# Nanobody design against ThiS

The target was the sulfur carrier protein ThiS from Actinomycetota.

Target sequence: MNITLNGTGHTVPEGASITMLVSEVTGRDLAADGQAVDGRRLGVAVARNATVVPRSMWFATALAEGDDVELVTAVQGG

Starting nanobody, numbered sequentially along the chain: QVQLVESGGGLVQAGGSLRLSCAASGSISDFQYMGWYRQAPGKQRELVAAISRRGVPYYADSVKGRFTLSRDNAKNTVYLQMNSLKPEDTAVYYCNVFSGTDYWGQGTQVTVSS

Predicted structure:
């Protein structure tokens, strides 16, 4: 199915969760609570249709056709 | 073209186990996701489990801890081990692979009697 990710078209599996999308985009393996399975911090915030989705709700939040998703990474000093 | 061959469904008593298999063949062989969906009568089809090409599985909350998904990339085959089955798990289970779009199997019936 088709969504918009940060203003650009993106395809995801039917019924894919925000967890699956974040994992794909970041390249990080995620547990059900949205934490990286390697135990390292993941500085990502997600909004769906202009509403912030808390990390604890990512796995329970299924994407729908035409959803407008914003994914924002936390800035770390380089 | 993708062809999906499902096997392993059937009737089982509550608390029992089943193992579903799905082999993918055809001109597409590098899938971003392989997995299983299910549809109970009168309900929408739901994602049960999906596994990425990197081997990272994702499970619906209702099956977590009871179902295990694994993927053999050399055979383009995905396996769903279903343990501690409940009557609520009764549904048609559909194999799915994703490469830019979803491809679907014909479905296999799983029936869990109490």

All structures and binding changes here were computed predictions, not laboratory measurements.

Trial 1. The nanobody received Val56→His and Asp102→Lys. Val56 had rested against target Asp29, while Asp102 had contacted target Pro13 and hydrogen-bonded to Glu14's backbone, despite their like charges. The swaps were predicted to diminish binding sharply. No reliable complex emerged, and neither swap could be blamed alone.

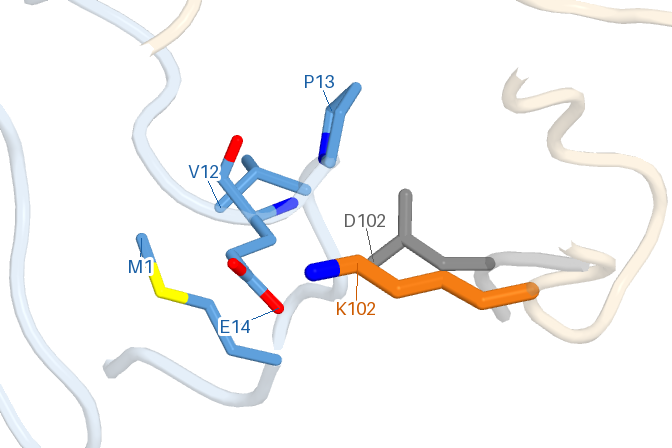
Asp102→Lys overlaid on the earlier pose near target Pro13 and Glu14, with the old side chain gray, the new one orange and target residues blue. Here and below, any dashes link polar atoms that lie close in one sampled model; a bond that most other predictions lack is treated as absent in the text.

Trial 2. Phe98→Ile replaced a CDR3 ring lying across target Thr11, Val12 and Pro13. The variant was a poorer predicted binder. Isoleucine reached the same residues, but the pose shifted, and the nanobody lost Tyr58's hydrogen bond to target Ser23 and Asp61's contact with target Phe59. A broad ring probably seated it better.

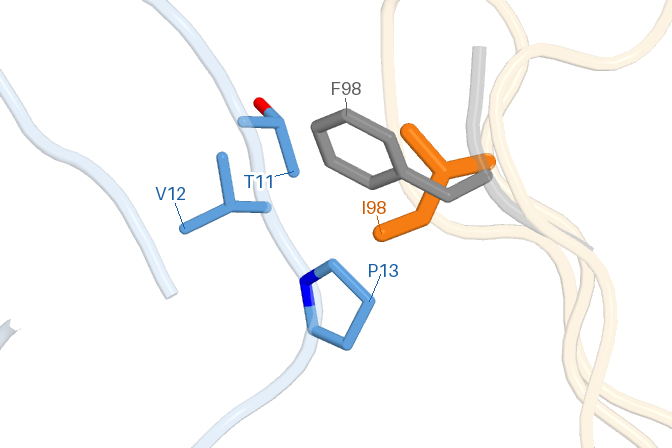
Phe98→Ile at target Thr11, Val12 and Pro13, with the old binder overlaid on the new pose.

Trial 3. Tyr33→Phe, Tyr58→Lys, Phe98→Leu and Gly100→Arg came together. Tyr33 had covered target Pro13 and Met20, Tyr58 target Met20 and Ser23, and Phe98 the target's Thr11–Pro13 stretch; Gly100 had grazed target Thr11. This was a far poorer predicted binder, with no dependable pose. Losing two interface rings may have removed too much packing.

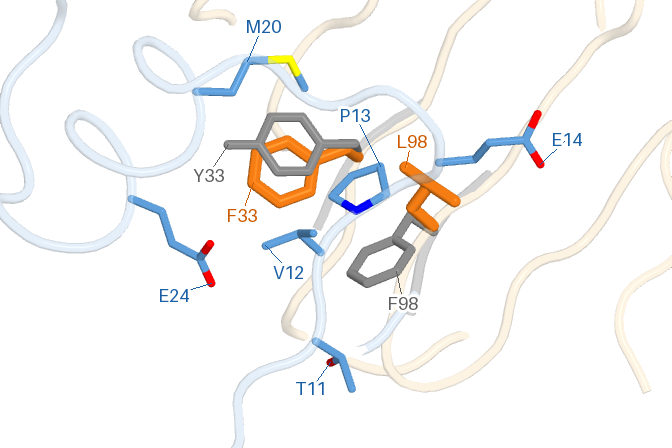
Tyr33→Phe and Phe98→Leu overlaid on the earlier pose near target Thr11, Pro13 and Met20.

Trial 4. Tyr33→Phe alone removed the hydroxyl from the CDR1 ring covering target Pro13 and Met20. It was predicted to boost binding, and the variant became the baseline. Phenylalanine kept both contacts, suggesting that this nonpolar patch preferred a ring with no polar group to bury.

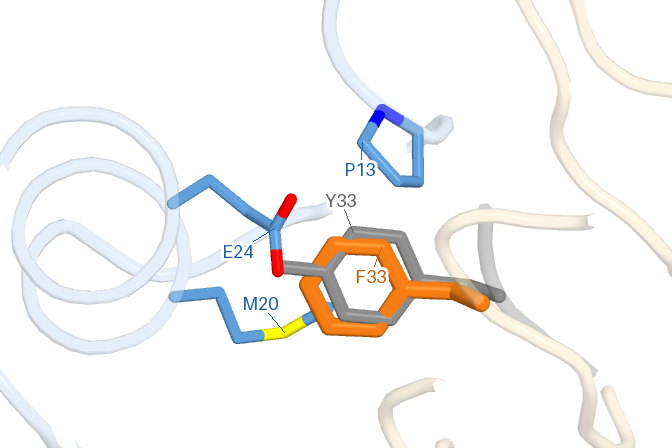
Tyr33→Phe beside target Pro13, Met20 and Glu24.

Trial 5. The swaps were Phe33→Ile, Ala50→Met, Arg54→Ser and Tyr58→Phe. Phe33, Tyr58 and, marginally, Ala50 had touched target Met20. Arg54 and Tyr58 had hydrogen-bonded to target Ser23, and Arg54 had salt-bridged target Asp29. Predicted binding diminished greatly, and the placement became uncertain. Removing several polar anchors together was one plausible cause.

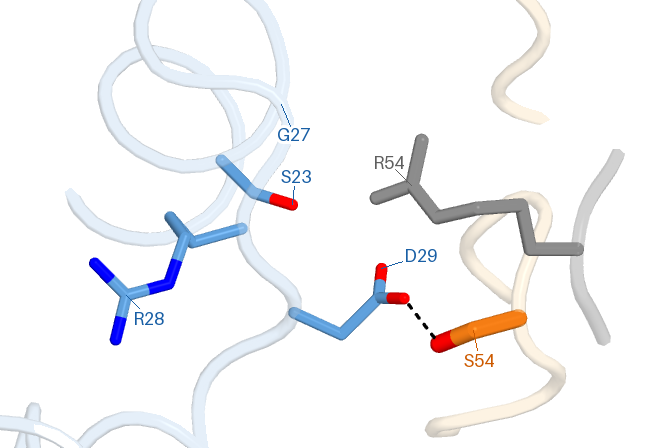
Arg54→Ser near target Ser23, Gly27 and Asp29.

Trial 6. Gln32→Asn, Phe33→Tyr, Pro57→Thr and Ser99→Asn were combined. Gln32 had brushed target Glu24 and Phe33 had covered target Pro13 and Met20; the other two lacked lasting contacts. A poorer predicted binder resulted. Asn32 fell out of contact, while Tyr33 added a hydrogen bond to target Met20's backbone. As in trial 4, the hydroxyl may have been costly to bury.

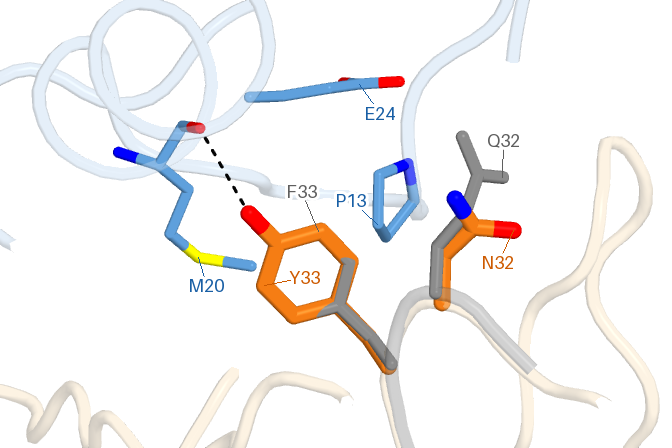
Phe33→Tyr and Gln32→Asn near target Met20 and Glu24.

Trial 7. Ser99→Leu changed a CDR3 residue with no persistent target contact. Predicted binding was essentially unchanged, and the swap was not kept. Leucine also stayed clear of the target, which probably explained the indifference.

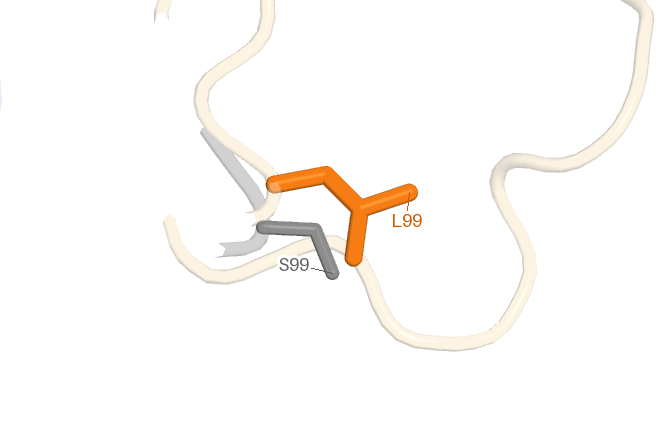
Ser99→Leu, with no target residue close enough to draw.

Trial 8. Gln32→Arg, Phe33→Gly, Tyr58→Trp and Asp102→Gly were made together. Gln32 had skimmed target Glu24, Phe33 had covered target Pro13 and Met20, Tyr58 had met target Thr19, Met20 and Ser23, and Asp102 target Pro13 and Glu14. The set was predicted to diminish binding severely and gave no trustworthy pose. The glycines may have left gaps, while tryptophan may have crowded the target helix.

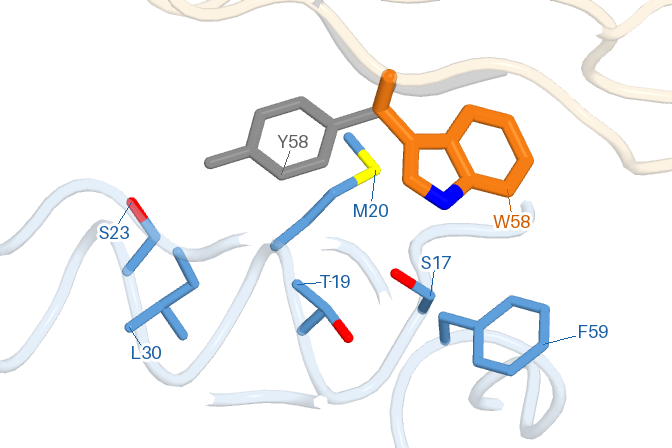
Tyr58→Trp overlaid on the earlier pose near target Thr19, Met20 and Ser23.

Trial 9. Phe33→Tyr and Phe98→Ile altered the rings flanking target Pro13, while Arg54→Asn and Asp102→Asn neutralized the partners of target Asp29 and Glu14. The variant was a poorer predicted binder. Tyr33 gained hydrogen bonds to target Met20 and Glu24, but both asparagines made only glancing contacts. The lost salt bridge to Asp29 and backbone bond to Glu14 may have contributed.

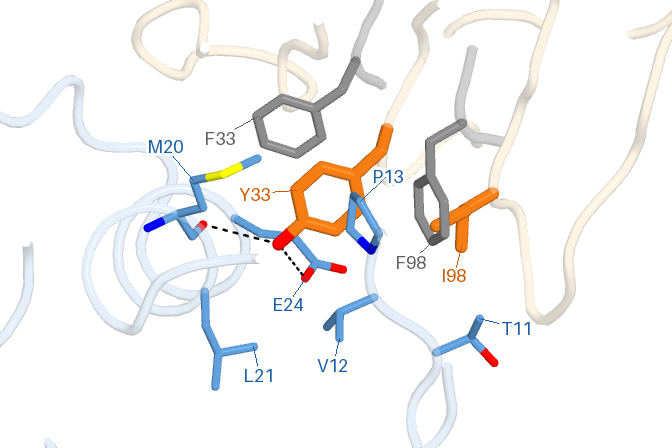
Phe33→Tyr and Phe98→Ile near target Thr11, Pro13, Met20 and Glu24.

Trial 10. Arg54→Gln removed the CDR2 charge that had paired with target Asp29, on a side chain also bonded to target Ser23. This swap was predicted to diminish binding. Glutamine still leaned on Asp29 but made neither polar interaction, suggesting that arginine's charge and reach mattered.

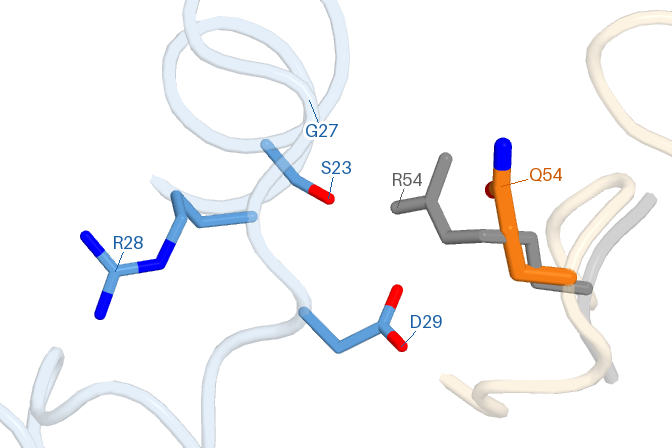
Arg54→Gln near target Ser23 and Asp29.

Trial 11. Phe33→Tyr and Phe98→Tyr added hydroxyls to the rings covering target Met20 and Thr11–Pro13. The result was a much poorer predicted binder without a credible pose. Tyr33 had docked in earlier designs, so suspicion fell on Tyr98 or the pairing, perhaps because the patch could not accommodate another hydroxyl.

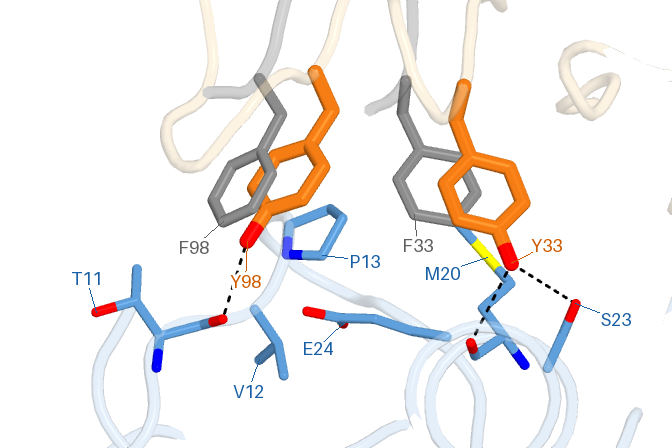
Phe98→Tyr and Phe33→Tyr near target Val12, Pro13 and Met20.

Trial 12. The nanobody took Phe31→Tyr, Gln32→Arg, Val56→Thr and Gly100→Asp. Phe31 had lacked stable contacts, Gln32 had grazed target Glu24, Val56 had rested on target Asp29, and Gly100's backbone had bonded to target Thr11. Together they were predicted to boost binding and became the baseline. Arg32 salt-bridged Glu24 and hydrogen-bonded to Thr11's side chain and backbone, while Thr56 hydrogen-bonded to Asp29. Tyr31 stayed clear and Asp100 only brushed Thr11. Better pairing with the target's acids probably helped, though no swap was isolated.

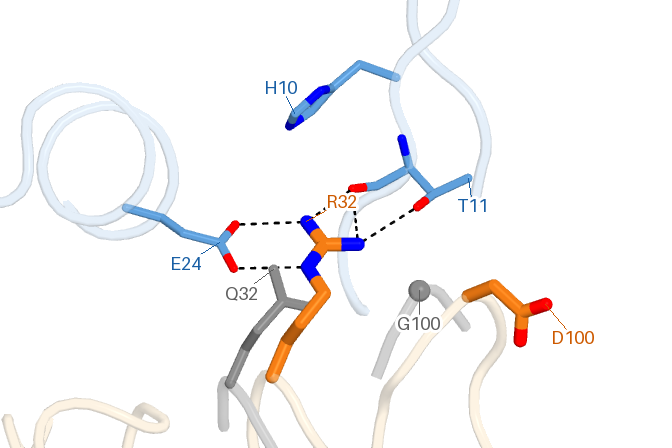
Gln32→Arg and Gly100→Asp near target Thr11 and Glu24.

Trial 13. Arg32→Lys changed the residue linking target Thr11 and Glu24, and Asp100→Gly changed one at the edge of Thr11. The pair made a poorer predicted binder. Gly100 regained its backbone bond to Thr11, but Lys32 merely grazed Glu24. Charge alone seemed insufficient, as lysine lacks the forked tip that lets arginine engage both partners.

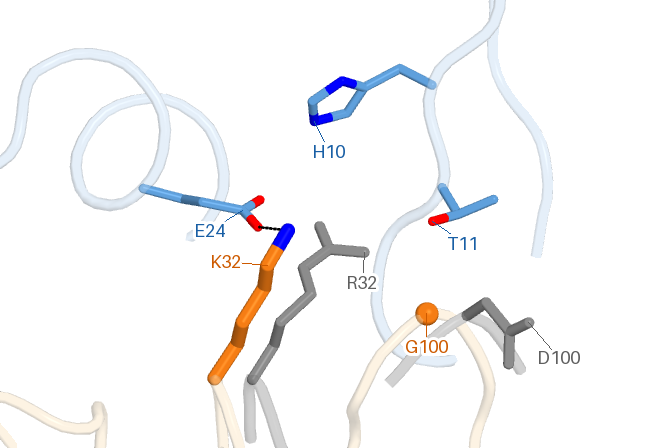
Arg32→Lys and Asp100→Gly near target Thr11 and Glu24.

Trial 14. Phe33→Pro, Tyr58→Lys and Phe98→Tyr altered the rings over target Pro13 and Met20, and Asp100→Glu lengthened a side chain skimming target Thr11. They were predicted to diminish binding drastically. No convincing complex formed, possibly because most of the aromatic packing was disturbed at once.

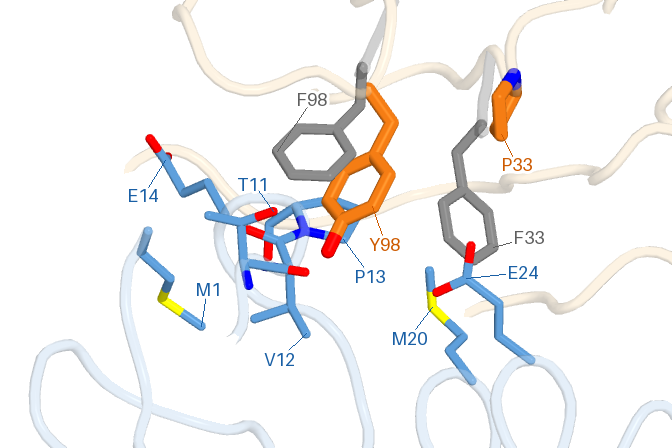
Phe98→Tyr and Phe33→Pro overlaid on the earlier pose near target Pro13 and Met20.

Trial 15. Thr56→Lys and Tyr58→Val changed two CDR2 residues. Thr56 had hydrogen-bonded to target Asp29, and Tyr58 had lain along target Thr19 and Met20 while bonding to Ser23. Predicted binding diminished. Lys56 bonded to Asp29 only through its own backbone, and neighboring Arg54 lost its salt bridge there. Val58 touched target Met20 and Phe59 but could not bond to Ser23. Either loss could have mattered.

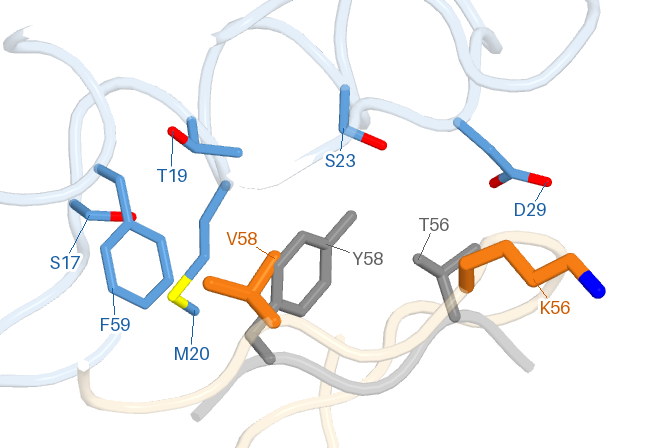
Tyr58→Val and Thr56→Lys near target Met20, Ser23, Asp29 and Phe59.

Trial 16. Pro57→Thr came with Ser99→Leu. Pro57 had made no lasting contact, and Ser99 had only brushed target Thr11. This better predicted binder became the baseline. Neither new residue held a target contact, so the contacts did not explain the gain. Ser99→Leu had been neutral in trial 7, but on a different baseline.

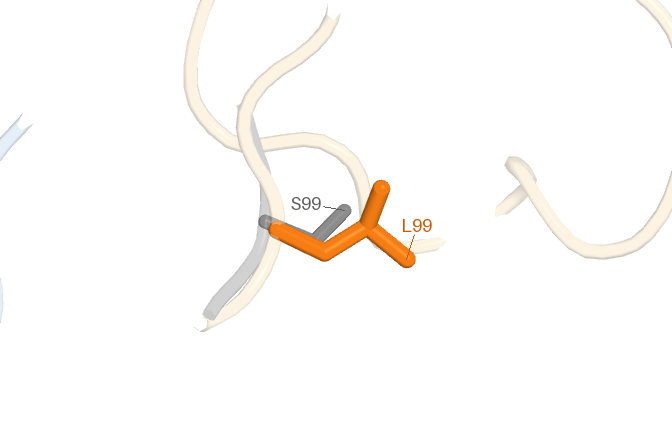
Ser99→Leu, with no target residue within drawing range.

Trial 17. Arg54→Pro replaced the side chain spanning target Ser23, Gly27 and Asp29. It was predicted to diminish binding. Proline settled against target Gly27 and Arg28 without a salt bridge. Nanobody Ser52 and Thr56 gained bonds to Ser23, but Tyr58 lost its own, and Thr56 lost its bond to Asp29. As with glutamine, the missing charge was a likely cause.

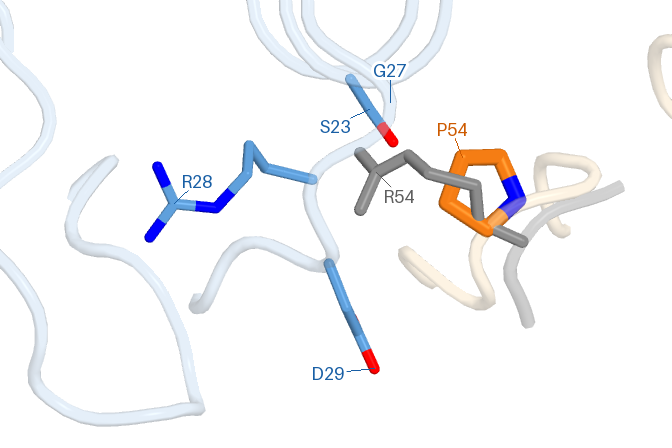
Arg54→Pro near target Gly27, Arg28 and Asp29, with the old binder overlaid on the new pose.

Trial 18. The swaps were Phe33→Tyr, Thr56→Val, Leu99→Asn and Asp100→Gly. Phe33 had covered target Pro13, Met20 and Glu24, Thr56 had bonded to target Asp29, Leu99 had stayed clear, and Asp100 had grazed target Thr11. The variant was a poorer predicted binder. Tyr33 again bonded to Met20's backbone, while Val56 scarcely reached Asp29. The returning hydroxyl and the lost threonine bond were both plausible costs.

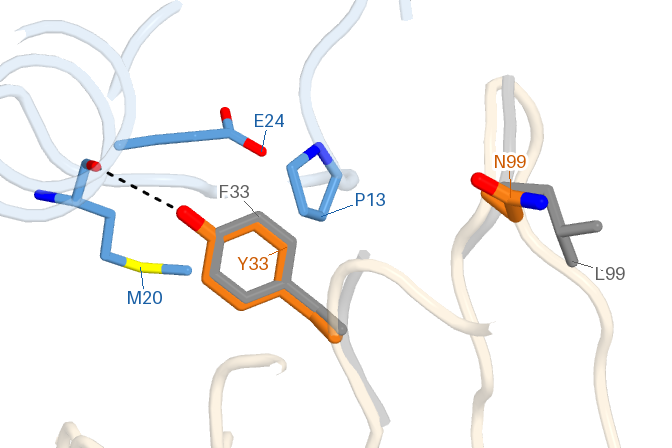
Phe33→Tyr and Leu99→Asn, with target Pro13, Met20 and Glu24.

The best design came from trial 16 and carried Phe31→Tyr, Gln32→Arg, Tyr33→Phe, Val56→Thr, Pro57→Thr, Ser99→Leu and Gly100→Asp. It was a far better predicted binder than the starting nanobody, with a moderately confident interface.

Final sequence: QVQLVESGGGLVQAGGSLRLSCAASGSISDYRFMGWYRQAPGKQRELVAAISRRGTTYYADSVKGRFTLSRDNAKNTVYLQMNSLKPEDTAVYYCNVFLDTDYWGQGTQVTVSS

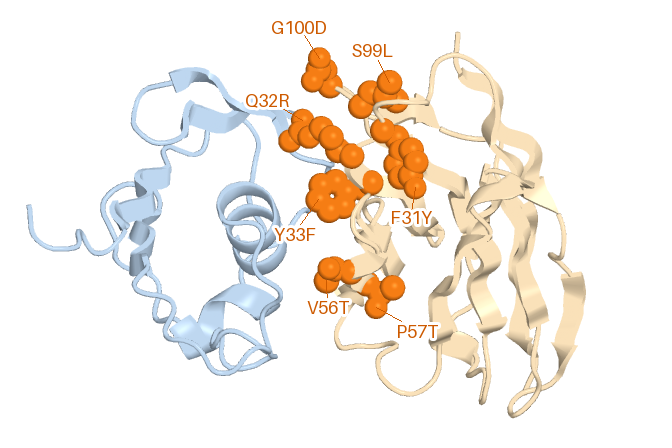
The final complex, with ThiS pale blue, the nanobody pale orange and side chains differing from the start as orange spheres.

The predictions favored an aromatic center ringed by polar partners. Nanobody Phe33 and Phe98 covered target Thr11–Pro13 and Met20, while Tyr58 lay along the helix and bonded to target Ser23. The target's acids were best served by arginines and a small hydrogen-bond donor: Arg32 for Glu24, and Arg54 with Thr56 for Asp29. Target Glu14 was held by nanobody Asp102 and by framework Tyr37, Arg45 and Trp104, the latter three never varied.

The predictions argued against tyrosine at nanobody position 33, isoleucine at 98 and uncharged residues at 54. Lysine at 32, tyrosine at 98 and replacements of Tyr58 or Asp102 also looked unfavorable, though they were tested only alongside other swaps.